Redesigning a minibinder against a Campylobacter methyltransferase

The target was a methyltransferase from Campylobacter, possibly a single domain of it: MSKNIKTQEAKLDLITKFLDYANCADASYAMLQYVFKGVIKYKNDNGNELEKKVDTQRLGDKHNNQNSTYARAIQARFEQNKIVKIEPKYCISLINTCFDSKEITLDNDISRVGLNDVLSKRTIDFVNRFKLLKHQPNTTSGFSATLFGEKRKQIDSKTKEKIYTSEFGYINYILAIRGIEPKEVK

The starting binder was: MEFPTLSELIDELSRAQERLRRGDDDDDDEIERLLRRALRMSRRDDGDENFVPPDPDENGRPFYVTVFIL

Predicted complex (target, then binder):
């Protein structure tokens, strides 16, 4: 019998770790292949074809004040099959009223999550704490592998805000592997 | 017998986390059952033995690997 599990602090730490790992496993089902597809080809004035890697896939929740590709992919997976309300985009300040609340049902499709949609707290917490390091989409053998790095938590002494950083390395590396074993052939 | 889905496990863990943050949950048997279920789901990765963490060869940081088969 483990006495460390009986303390409330130890119980909370352990449950939190298991939840983190379960969320990484769940996130491995997201459409993460799009996070790394950020190459734009263009021609300069001389007609030379150049490539630019566009980092539109910032690995936090936002990029250029819009939901990052990473956050949109995770949101679509985490809130799959849930009915969410889209905040009204129009508010009339004169009467202090907002209009056009909508409900949609999400599925695991990144196109269902808009660049300015409100992300769930679950999504925000995950994408800010776990950096996507590598993603192998399903192979013909059915394997998929996704590597996350757990960022270090720091508290800004000035603002008292929690920040997560990879500047000094990662606390943990989490590898989520999915295999599709052959079921019964008949 | 039905295996719990990953979504069901996440929901249960999330609710347990919230209760513990409030200080409401002191039921060690429920917590132990949840942890045992999560460990059982993690062990369903045993078909992935090829992903054993590499030996750090001393002085290197250990590479922690969590393997899930879903």
């Amino acid at each position: 019998m483990s006495k460390n599990i009986k303390t409330q602090e130890a119980k909370l730490d352990l449950i939190t770790k298991f939840l983190d790992y379960a969320n990484c496993a769940d996130a491995s089902y997201a459409m993460l292949q799009y996070v790394f597809k950020g190459v734009i080809k263009y021609k300069n004035d001389n007609g030379n074809e150049l490539e630019k890697k566009v980092d539109t896939q910032r690995l936090g929740d936002k990029h250029n004040n819009q939901n990052s590709t990473y956050a949109r992919a995770i949101q679509a997976r985490f809130e799959q099959n849930k009915i969410v309300k889209i905040e009204p985009k129009y508010c009339i300040s004169l009467i202090n009223t907002c209009f056009d609340s909508k409900e949609i049902t999400l599925d695991n499709d990144i196109s269902r999550v808009g660049l300015n949609d409100v992300l769930s707290k679950r999504t925000i917490d995950f994408v800010n704490r776990f950096k996507l390091l590598k993603h192998q989409p399903n192979t013909t053998s059915g394997f998929s592998a996704t590597l996350f790095g757990e960022k270090r938590k720091q508290i800004d002494s000035k603002t008292k805000e929690k920040i997560y950083t990879s500047e000094f390395g990662y606390i943990n590396y989490i590898l989520a592997i999915r295999g599709i074993e052959p079921k019964e052939v008949k | 017998m039905e295996f719990p889905t990953l979504s069901e496990l996440i929901d249960e863990l999330s609710r347990a986390q919230e209760r513990l943050r409030r200080g409401d949950d002191d039921d060690d048997d429920e917590i132990e059952r949840l942890l045992r279920r999560a460990l059982r789901m993690s062990r369903r990765d045993d078909g992935d033995e090829n992903f054993v963490p590499p030996d750090p060869d001393e002085n290197g940081r250990p590479f922690y690997v969590t393997v899930f088969i879903l």

All structures here, and the binding outcomes judged from them, were computed rather than measured.

In the first trial, the V52->T variant brought neither gain nor loss in predicted binding. Position 52, in the binder's second strand, had no consistent contact with the target as valine or as threonine. The binder settled somewhat differently, but the added hydroxyl found no partner, and the starting design was retained.

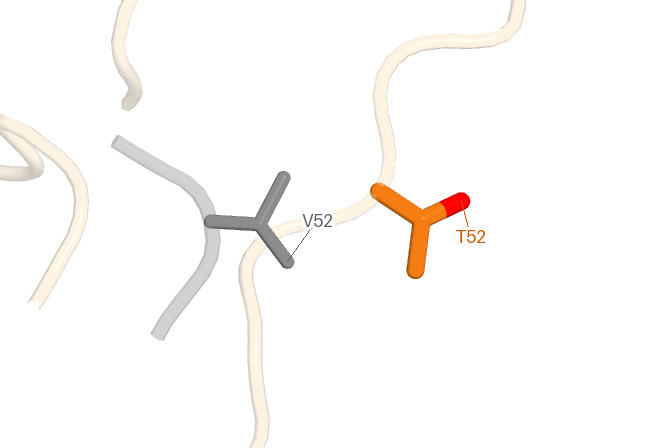
V52->T, with the old binder overlaid on the new pose, the old side chain gray and the new one orange; target residues, blue in close-ups, are too distant to appear. Dashes in these pictures mark polar contacts in a single prediction; only those that persist from model to model count as bonds in the text.

The binder carrying V67->E and F68->Q matched the best design so far in modelled binding. In the third strand, V67 had grazed target L175, and F68 target I177. In a shifted pose, E67 brushed target Y173 and I174, and Q68 brushed target K17, Y21, N172 and Y173. Trading one set of faint contacts for another apparently mattered little, and neither change was kept.

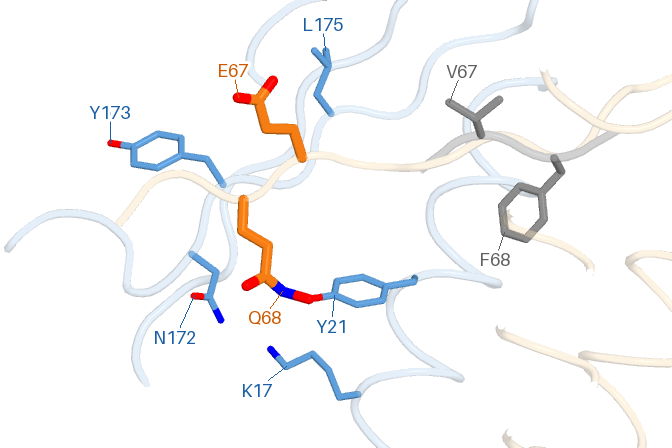
V67->E and F68->Q, with the old binder overlaid on the new pose, beside target K17, Y21, N172, Y173 and L175.

The next change was R61->D, and predicted binding held. It reversed a charge in the third strand, but neither side chain engaged the target steadily, which probably explained the indifference. R61 stayed.

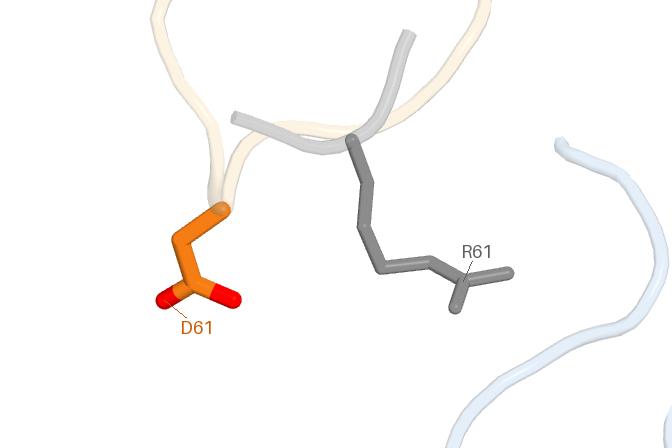
R61->D, with the old binder overlaid on the new pose and no target residue in range.

When the binder took on L13->V and I31->M, its predicted engagement with the target was impaired. L13, in the first helix, had nestled against target I15, F18 and L19, while I31, in the second, also met I15. The variant could not be placed reliably on the target and was dropped. Valine may have been too short for this hydrophobic patch, or flexible methionine may have fitted poorly; the trial could not separate the two.

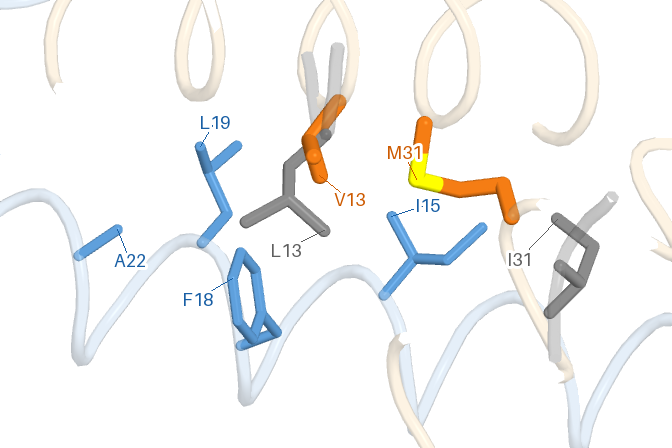
L13->V and I31->M beside target I15, F18, L19 and A22.

The A16->V variant was predicted to bind no better and no worse. Alanine and valine at this first-helix position both rested against target I15. There seemed to be room for a slightly larger nonpolar group, but it reached no new partner, and A16 remained.

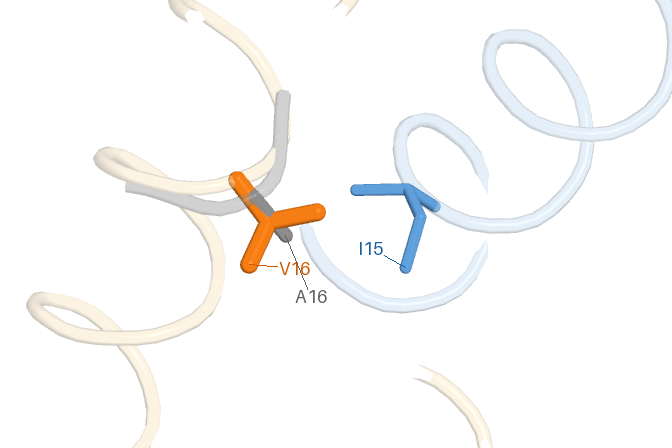
A16->V beside target I15.

Carrying Q17->E, the binder equalled the best design so far in computed binding. Q17, in the first helix, had formed a hydrogen bond with target T16, and E17 did the same. Glutamate has much the same reach as glutamine and can also accept a bond from a threonine hydroxyl, which plausibly made them interchangeable. Q17 was retained.

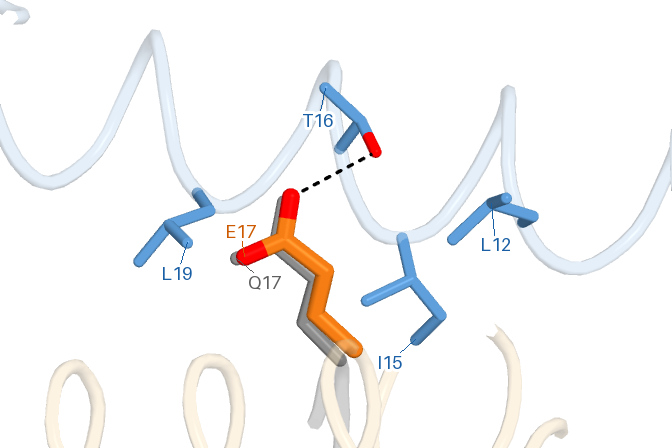
Q17->E beside target L12, I15, T16 and L19.

The following trial concerned L13->T, and predicted binding worsened. Leucine had lain against target I15, F18 and L19, whereas threonine left the binder with no dependable pose, so L13 stayed. Threonine and the valine tried earlier are both shorter than leucine and branched at the beta carbon, a shape that helices accommodate less readily. Lost reach or a less stable helix could therefore explain both results, with threonine's polarity a possible further cost.

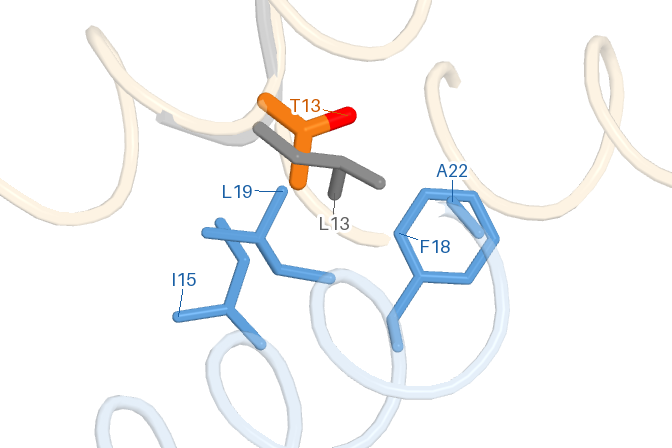
L13->T beside target I15, F18, L19 and A22.

With T66->V and I69->L, both in the third strand, the binder's expected hold on the target was preserved. T66 had only skimmed target L175 and A176; after a shift in pose, V66 formed a backbone hydrogen bond with L175. L69 lightly touched target N172, where I69 had lacked a regular partner. Valine suits strands and may have encouraged the backbone pairing, but no advantage followed and the pair was set aside.

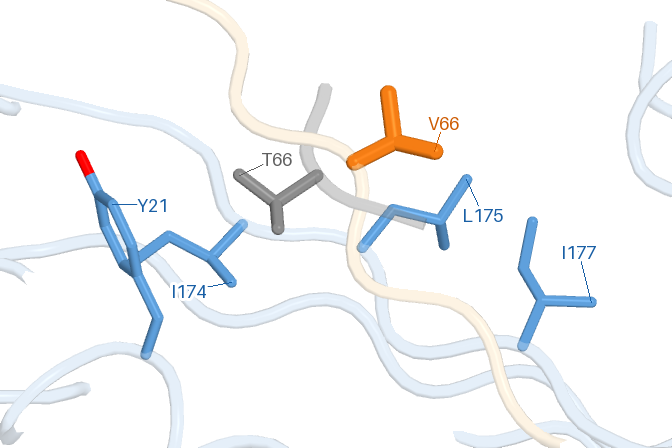
T66->V beside target Y21, I174, L175 and I177.

The variant with N50->V and P56->E was predicted to bind better, and it became the best design so far. Neither second-strand position had a steady contact with the target before or after. Instead the pose moved, bringing binder D25 against target Q8 and binder R61 against target R152 and F168. The benefit was presumably indirect: valine favors an extended backbone, and replacing proline restores a backbone NH and relaxes a constraint. Both changes were carried forward, and neither could be credited alone.

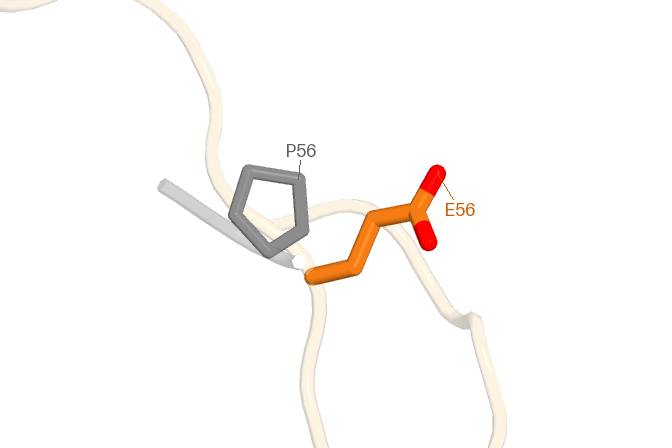
P56->E, with the old binder overlaid on the new pose and no target residue near enough to draw.

The binder bearing Q17->R and L20->E fell short of the best design so far in modelled binding. In the first helix, Q17 had bonded to target T16, and L20 had leaned on target K11, L12 and I15. No trustworthy pose emerged afterward, and both changes were discarded. A carboxylate would probably be unwelcome against that largely nonpolar surface, and arginine might have disturbed the hydrogen bond, so either could have contributed.

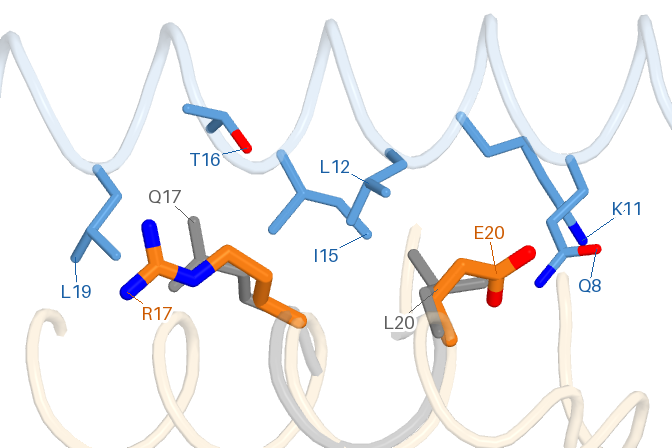
Q17->R and L20->E beside target Q8, K11, L12, I15, T16 and L19.

Next came I31->V, under which computed binding held steady. The smaller second-helix residue kept its contact with target I15 and also met target K11. Elsewhere, binder D25 parted from target Q8, and binder V67 from target L175. A branched hydrophobic side chain one carbon smaller seemed sufficient, but it offered no net benefit, and I31 stayed.

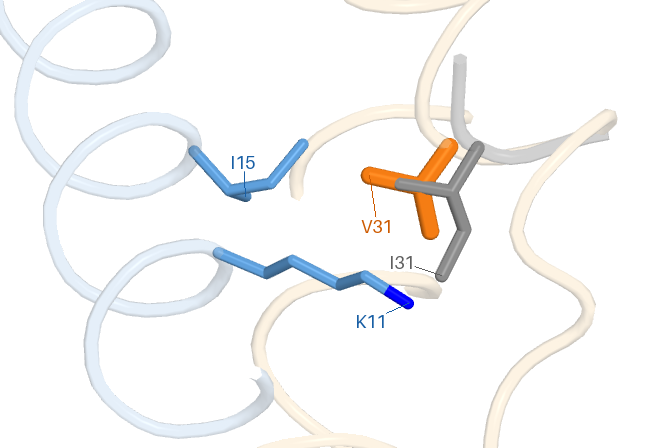
I31->V beside target K11 and I15.

When the binder took on P4->E and P53->V, its predicted engagement was about the same. Neither position 4, in a loop, nor position 53, in the second strand, contacted the target consistently with either side chain. Binder F3 gained a contact with target R77, while binder R61 lost its contact with target R152. These differences may have balanced, and the pair was not adopted.

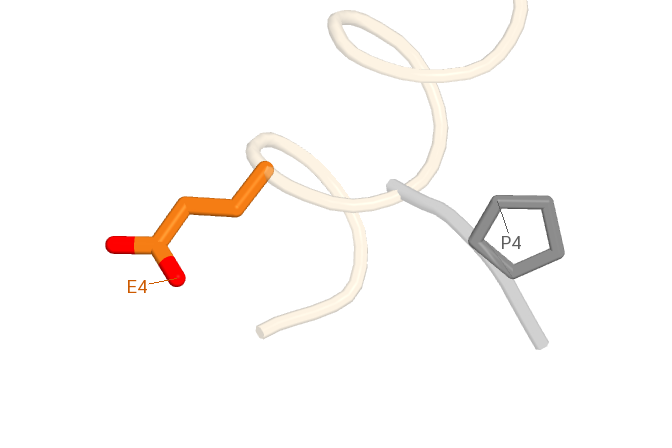
P4->E, with the old binder overlaid on the new pose and no target residue nearby.

The D27->S variant neither gained nor lost in expected binding. This loop position had no lasting partner on the target as aspartate or serine, so its negative charge appeared dispensable. The change was not kept.

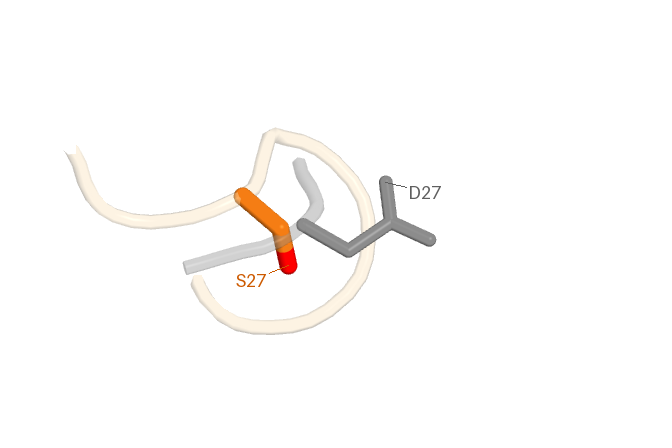
D27->S, with no target residue close enough to draw.

Carrying Q17->R alone, the binder underperformed the best design so far in predicted binding. Where Q17 had bonded to target T16, arginine gave no reliable placement and was rejected. Since glutamate had been tolerated, charge as such seemed a less likely cause than arginine's length, its positive sign or its inability to accept a hydrogen bond. This change could have accounted for the earlier setback with L20->E, leaving the effect of that glutamate unknown.

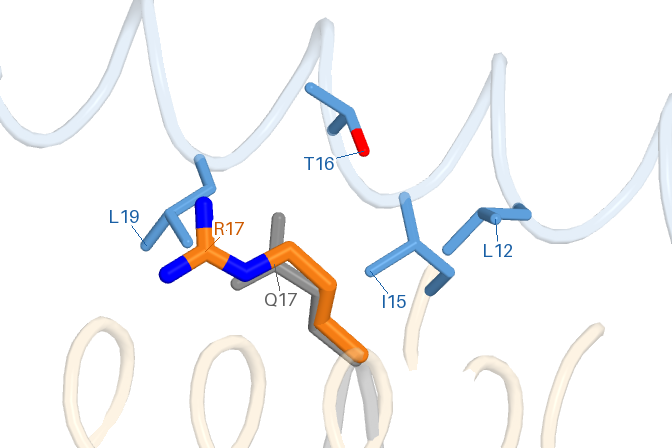
Q17->R beside target L12, I15, T16 and L19.

Another trial combined D46->G and E49->A, and modelled binding held. Loop position 46 had no regular contact with the target in either form. In the second strand, E49 had grazed target Y21, a touch that alanine lost, and binder D25 also left target Q8. These contacts seemed to count for little in this pose, and neither change was carried forward.

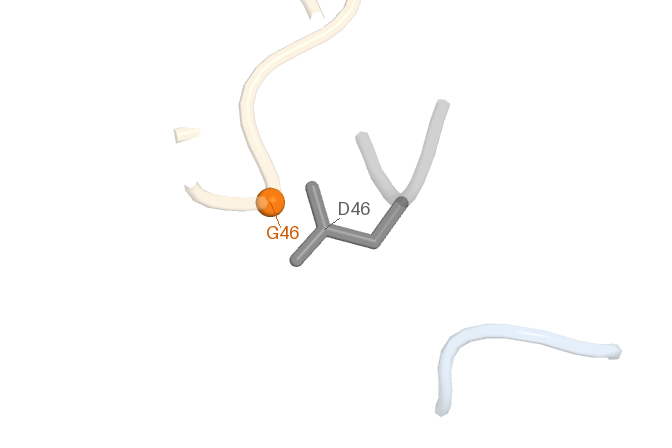
D46->G, with the old binder overlaid on the new pose and no target residue in range.

When the binder took on P53->V alone, its predicted engagement was greatly enhanced, and the change was kept. Neither proline nor valine at this second-strand position had a steady target contact, but the pose shifted. Binder L6 now met target Y29, L34 met target I15 and L35 met target K11. Binder R61 gave up target R152 and F168, and binder P62 lost a backbone hydrogen bond to R152. Valine may have allowed a more regular strand that seated the whole binder better. The same change had brought no gain alongside P4->E, which suggested that P4->E masked its benefit, although the contacts did not show how.

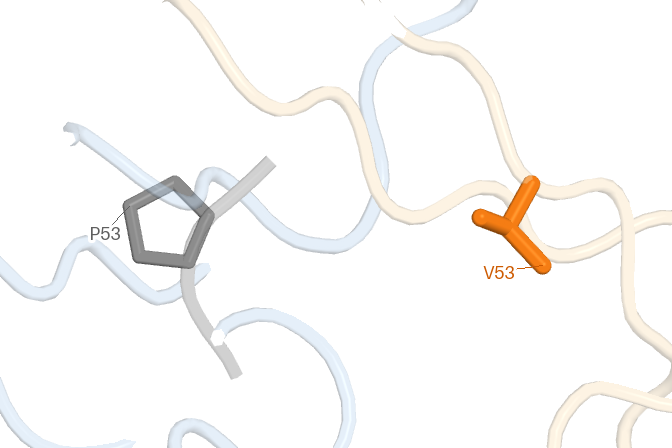
P53->V, with the old binder overlaid on the new pose and no target residue near enough to draw.

The best design overall carried N50->V, P53->V and P56->E, and was predicted to bind far better than the start: MEFPTLSELIDELSRAQERLRRGDDDDDDEIERLLRRALRMSRRDDGDEVFVVPDEDENGRPFYVTVFIL

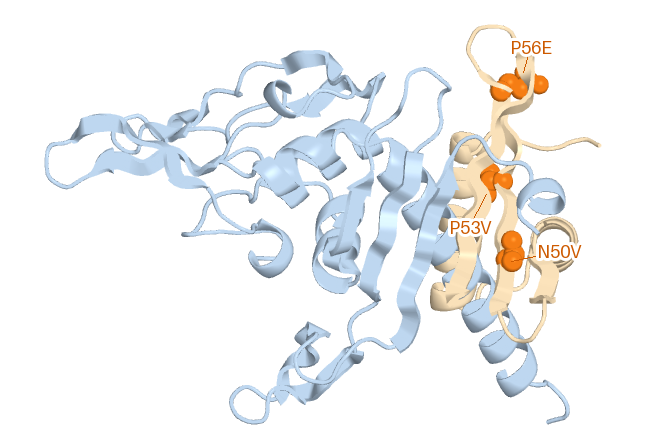
The whole final complex, with the target pale blue, the binder pale orange and the side chains changed by N50->V, P53->V and P56->E as orange spheres.

In this confidently modelled interface, the predictions favored hydrophobic side chains along the target's helical surface. Binder L13 covered target I15, F18 and L19, flanked by binder L6 and I10 near target A22 and D26, and binder L20 at target K11, L12 and I15. From the second helix, binder L34, L35, A38 and L39 gathered around target I15 and F18. Polar partners complemented them: binder Q17 bonded to target T16, while binder E32 and E49 formed salt bridges with target K11 and K17, respectively.

The predictions also favored a binder strand paired with the target's backbone. Binder Y64, T66, F68 and L70 made main-chain hydrogen bonds to target G179, I177, L175 and Y173, respectively, while the aromatic binder residues F51 and F63 lay against target Y21 and Y29. The gains came from second-strand positions with no steady target contact of their own: valine at 53, and valine at 50 together with glutamate at 56. The computed preference was thus to keep those residues, with leucine at binder position 13 and glutamine or glutamate at 17, and to avoid a short beta-branched residue at 13, arginine at 17 and probably glutamate at 4.